# Nanobody design against a bacterial blue copper domain protein

The target was a bacterial protein containing a blue (type 1) copper domain.

Target sequence: MLNRFRAVFVFLVFCGGSLIAAEHEVGQKNKGFTVESLKIKVGDVVSFPNYDTFYHNVYSLSPTKIFDLGSYSQGKTQKVKFEKPGKITVQCAIHPEMKMTIDVQ

Starting nanobody sequence: EVQLVESGGGLVQPGGSLRLSCAASGFIISNKNNAWYRQAPGKGRELVAGITTVGVKSYADSVKGRFTISRDNAKNTLYLQMNSLRPEDTAVYYCAAVTGFSPYTGSGDSYWGQGTLVTVSS

The site combined target strand residues, including Y59, F67, D68 and L69, with loop residues such as L61, P63, I66 and P96. The starting nanobody met it with all three CDR loops and part of its framework. All structures and outcomes here were computed, and none was tested by experiment.

## Round 1: G to R at position 50, F to Y at position 101

In the starting design, G50 in CDR2 grazed target L61, and F101 in CDR3 lay against target L69. Together the changes were predicted to destabilize the complex severely and were dropped. No reliable pose emerged. Arginine may have lacked room beside target L61, but its effect could not be separated from the tyrosine's.

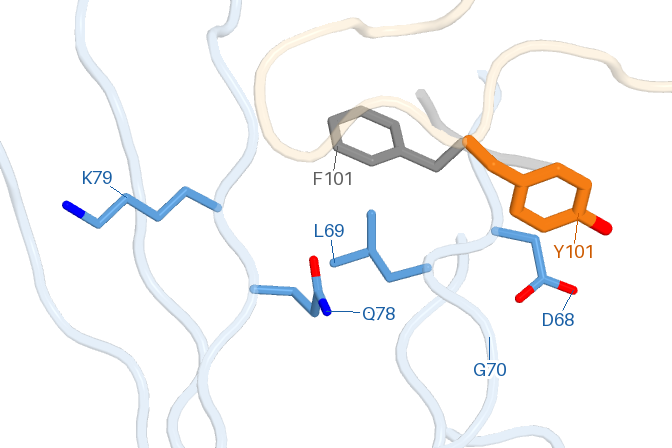
F to Y at position 101, with the old side chain gray, the new one orange, and target residues including D68, L69 and K79 blue. Dashes in these pictures mark polar contacts in a single prediction; the text follows the consensus of the predictions, so the two can differ.

## Round 2: T to W at position 52, V to I at position 54

Both positions lay in CDR2, where T52 rested on target Y59 and V54 brushed target A93. The variant was expected to be a much weaker binder, so the starting design stayed. It could not be placed confidently, perhaps because the two larger side chains crowded this loop against the target.

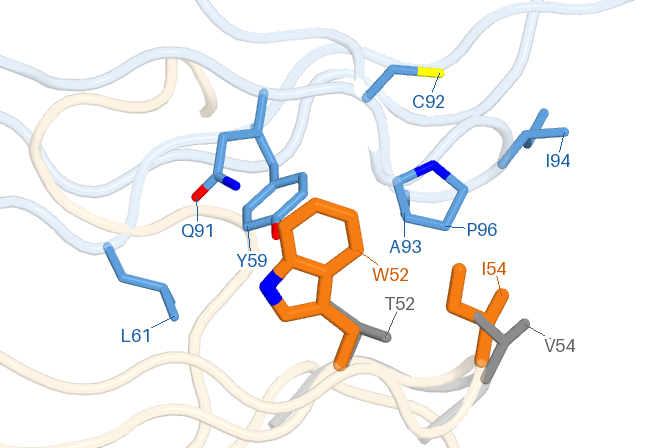
T to W at position 52 and V to I at position 54, laid onto the earlier pose near target Y59, A93 and I94.

## Round 3: N to Y at position 33, T to S at position 99

N33 in CDR1 hydrogen-bonded to target D68, which T99 in CDR3 only skimmed. The pair was predicted to weaken binding and was set aside. The pose was uncertain, leaving loss of the asparagine's hydrogen bond as a plausible but unconfirmed cause.

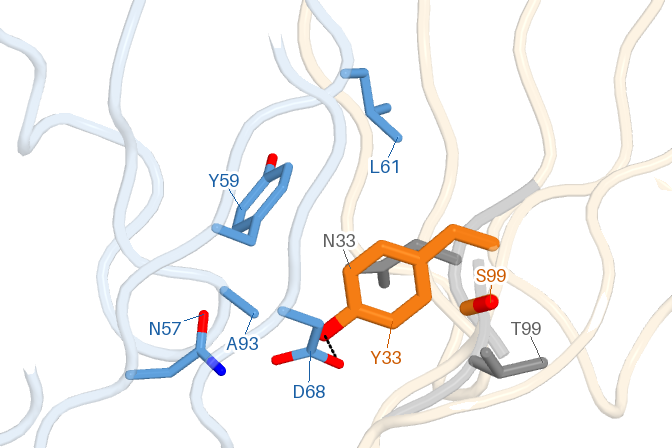
N to Y at position 33 and T to S at position 99, with target N57, Y59 and D68.

## Round 4: F to L at position 101, P to S at position 103

Within CDR3, F101 contacted target L69, while P103 had no lasting partner. These changes were predicted to stabilize the complex and entered the working design. L101 kept the contact with target L69 and also reached target F67. A branched aliphatic side chain may have fitted this hydrophobic patch better than a flat ring, though removing the proline could also have relaxed the loop.

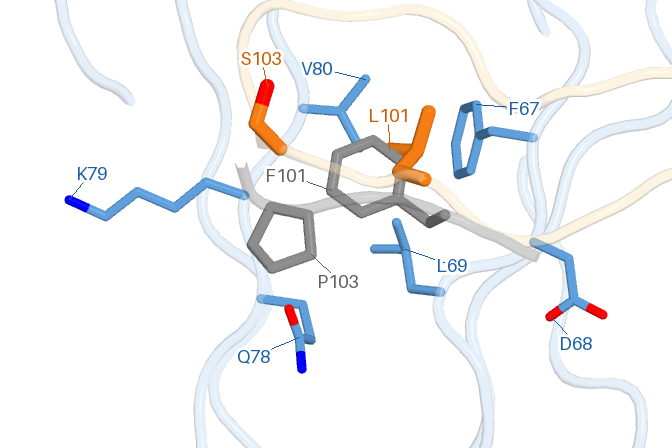
F to L at position 101 and P to S at position 103, with target F67, L69 and V80.

## Round 5: Y to W at position 104, S to D at position 107

Y104 in CDR3 lay against target V45 and K79 and shared a backbone hydrogen bond with target K81. Binder S107 lightly touched target K65. The combination was predicted to be deleterious and was not kept. W104 contacted target K79 and K81 but lost V45 and the backbone bond, suggesting that the larger ring sat differently. Binder D107 formed no steady contact, despite a charge complementary to target K65.

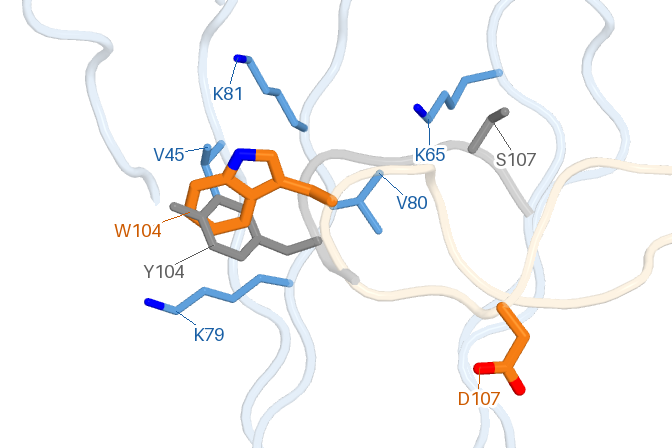
Y to W at position 104 and S to D at position 107, with target V45, K65, K79 and K81.

## Round 6: N to Y at position 33, S to Q at position 107

Binder N33 supplied a hydrogen bond to target D68, and binder S107 just reached target K65. A weaker binder was expected from this pair, and the working design stood. Y33 hydrogen-bonded to target N57 and pressed against target Y59, D68 and A93. However, the bond to D68 vanished, binder T52 lost target A93, and Q107 found no steady partner. The ring's new contacts may not have repaid those losses.

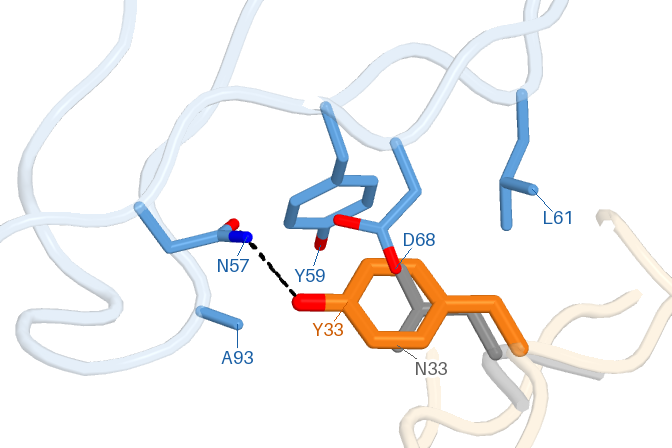
N to Y at position 33, with target N57, Y59, D68 and A93.

## Round 7: A to V at position 35, T to Y at position 52

A35 in CDR1 sat against target L61, and binder T52 against target Y59 and A93. Predicted to be strongly deleterious, the changes were discarded. No dependable pose was found. Both added bulk where small residues already met the target, so crowding at either was possible.

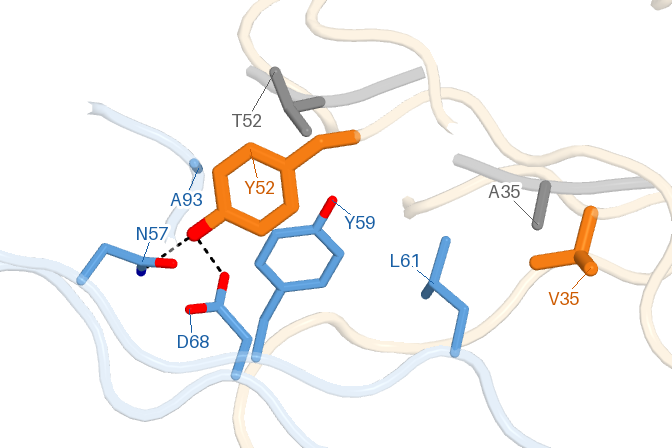
A to V at position 35 and T to Y at position 52, with target Y59, L61 and A93.

## Round 8: V to W at position 54, G to L at position 108

Binder V54 made glancing contact with target A93, as did G108 in CDR3 with target I66. The pair was predicted to be neutral and was not adopted. W54 settled onto target A93 and I94, while L108 had no stable contact. Elsewhere, binder A35, Y37 and V98 lost their packing against target L61, I66 and F67, respectively, which may have cancelled the gain.

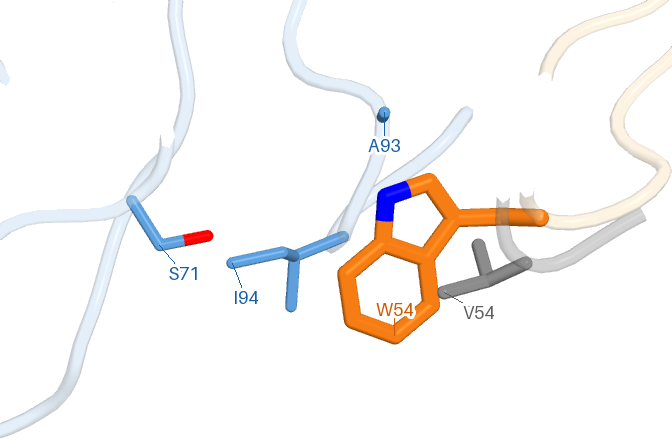
V to W at position 54, with target S71, A93 and I94.

## Round 9: K to T at position 57, G to P at position 100

Binder K57 in CDR2 had no regular target contact, and G100 in CDR3 brushed target D68. The changes were predicted to strengthen binding, and both joined the working design. Contacts at these positions stayed the same and did not explain the gain. Proline may have stiffened CDR3 in a useful shape, but neither change was tested alone.

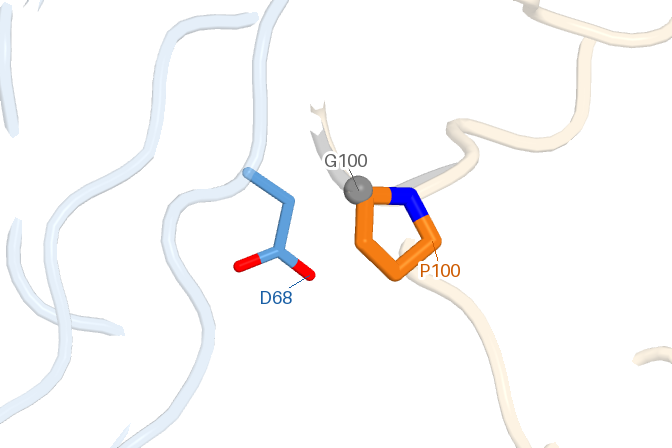
G to P at position 100, beside target D68.

## Round 10: Y to F at position 104, G to A at position 108

Binder Y104 engaged target V45, K79 and the K81 backbone, while binder G108 skimmed target I66. This variant was expected to be a weaker binder than the new working design and was dropped. F104 retained the packing but lacked the backbone bond, and A108 only grazed target I66 and F67. Either the missing hydroxyl or the loss of glycine's flexibility could have shifted the loop.

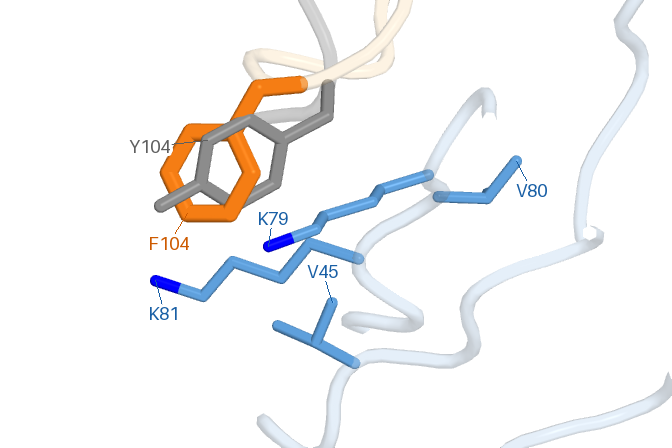
Y to F at position 104, with target V45, K79 and K81.

## Round 11: V to T at position 98, Y to T at position 104

V98 in CDR3 nestled against target I66, F67 and D68, and binder Y104 spanned target V45, K79 and K81. The pair was predicted to destabilize the complex greatly and was rejected. T98 kept only target I66, and T104 scarcely reached target K65 and K79. Adding polarity at a largely hydrophobic patch and removing an aromatic ring could both have contributed.

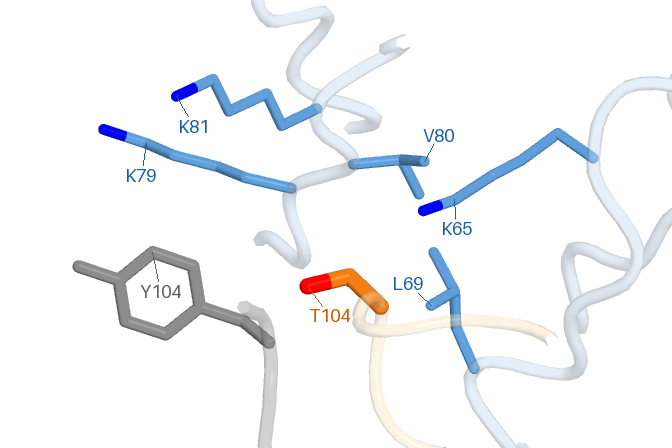
Y to T at position 104, with the old binder laid onto the new pose near target K65, K79 and K81.

## Round 12: Y to T at position 104, S to R at position 110

Binder Y104 held target V45, K79 and K81, whereas S110 in CDR3 made only marginal contact with target I66. Binding was predicted to weaken sharply, so neither change was kept. R110 leaned on target I66, but T104 had no steady contact. Binder L101 also lost target F67, and binder G106 lost its backbone hydrogen bond to target K65, suggesting a disturbance across CDR3.

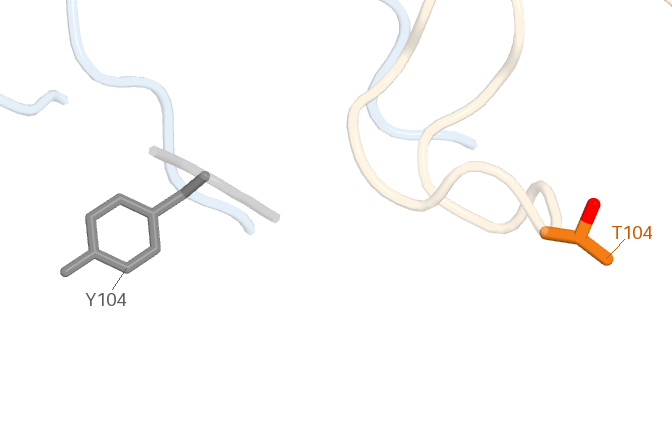
Y to T at position 104, with the old binder laid onto the new pose and no target residue near enough to draw.

## Round 13: T to S at position 52, S to K at position 110

Binder T52 rested on target Y59 and A93, and binder S110 brushed target I66. The combination was predicted to be highly deleterious and was left behind. S52 gave up target Y59 but stayed against A93 and hydrogen-bonded to its backbone, while K110 lay along target I66. These modest contact shifts did not account for so large a decline.

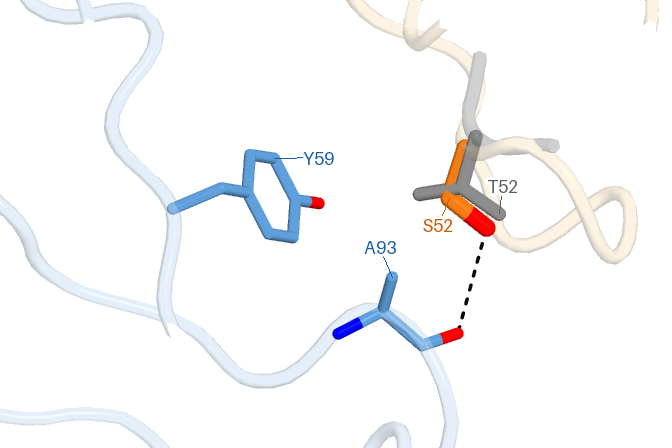
T to S at position 52, with target Y59 and A93.

## Round 14: T to M at position 52

This single change replaced the threonine that contacted target Y59 and A93. It was predicted to destabilize the complex, and the working design was retained. M52 kept only target Y59, and binder A35, Y37 and V98 lost their packing against target L61, I66 and F67. The longer side chain probably nudged the nanobody off its seat, consistent with the earlier variants carrying aromatics here.

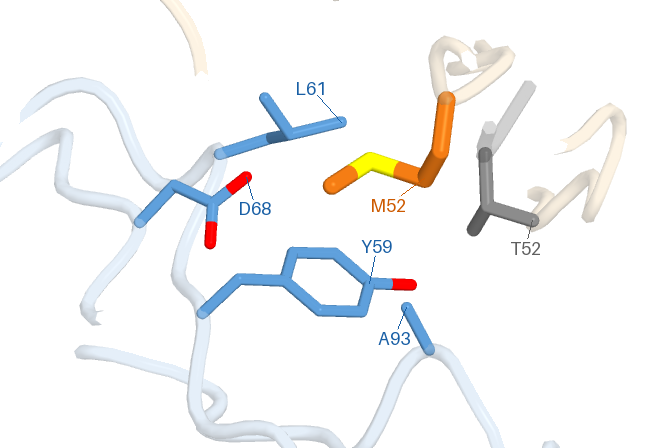
T to M at position 52, with target Y59, L61 and A93.

## Round 15: Y to F at position 104

Only the hydroxyl was removed from binder Y104, the partner of target V45, K79 and K81. The change was predicted to weaken binding and was not carried forward. F104 preserved both the packing and the backbone bond, so the hydroxyl appeared to matter in a way the contacts did not reveal.

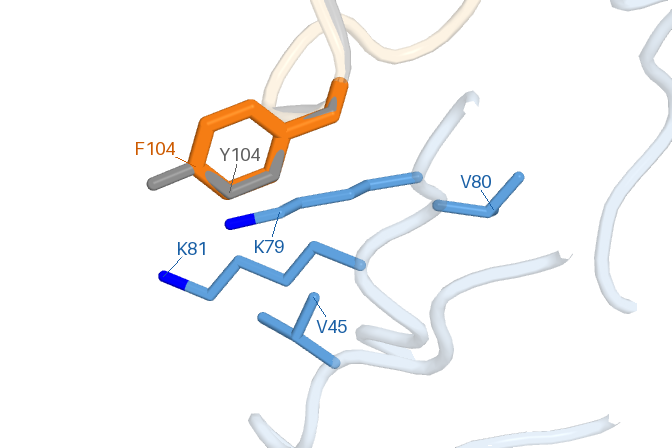
Y to F at position 104, beside target V45, K79, V80 and K81.

## Round 16: T to S at position 52

Binder T52, lying against target Y59 and A93, was trimmed by one methyl group. This was predicted to be beneficial and became part of the working design. S52 contacted target A93 and hydrogen-bonded to its backbone, perhaps because the smaller residue could orient its hydroxyl more freely. Round 13 differed only by lysine at position 110, which implicated that lysine in the earlier decline.

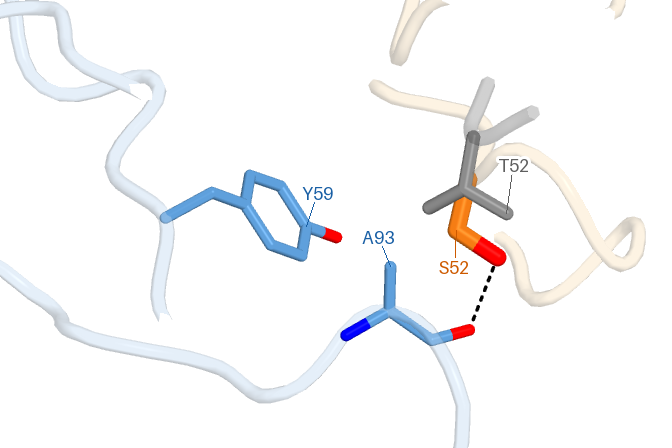
T to S at position 52, beside target Y59 and A93.

## The resulting design

The round 16 variant was the best overall and was expected to be a much stronger binder than the start. It carried T to S at position 52, K to T at position 57, G to P at position 100, F to L at position 101 and P to S at position 103.

Final sequence: EVQLVESGGGLVQPGGSLRLSCAASGFIISNKNNAWYRQAPGKGRELVAGISTVGVTSYADSVKGRFTISRDNAKNTLYLQMNSLRPEDTAVYYCAAVTPLSSYTGSGDSYWGQGTLVTVSS

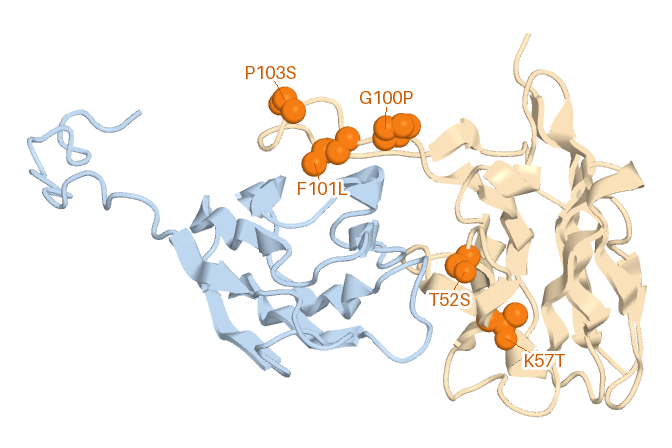
The final complex, with the target pale blue, the binder pale orange and side chains differing from the start as orange spheres.

## What the predictions favored

In the confidently modelled final interface, binder A35, Y37 and L47 gathered around target L61, with Y37 also bonding to its backbone. Binder Y37, V98 and W112 covered target I66. The predictions favored aliphatic residues at binder positions 98 and 101 against target F67 and its neighbours, and tyrosine at 104 against target V45 and K79. The backbones of binder L101, Y104, G106 and D109 bonded to target D68, K81, K65 and I66, respectively, so CDR3 shape probably mattered too.

Compact polar residues were favored at two binder positions: asparagine at 33 for target D68, and serine at 52 for the target A93 backbone. Binder T57 and P100, like L101 and S103, were supported only as a pair.

The predictions argued against bulk at position 52, replacing the tyrosine at 104, and lysine at 110. With less certainty, because they came only in paired changes, they also disfavored tyrosine at 33, valine at 35, threonine at 98, and arginine at 50 or 110.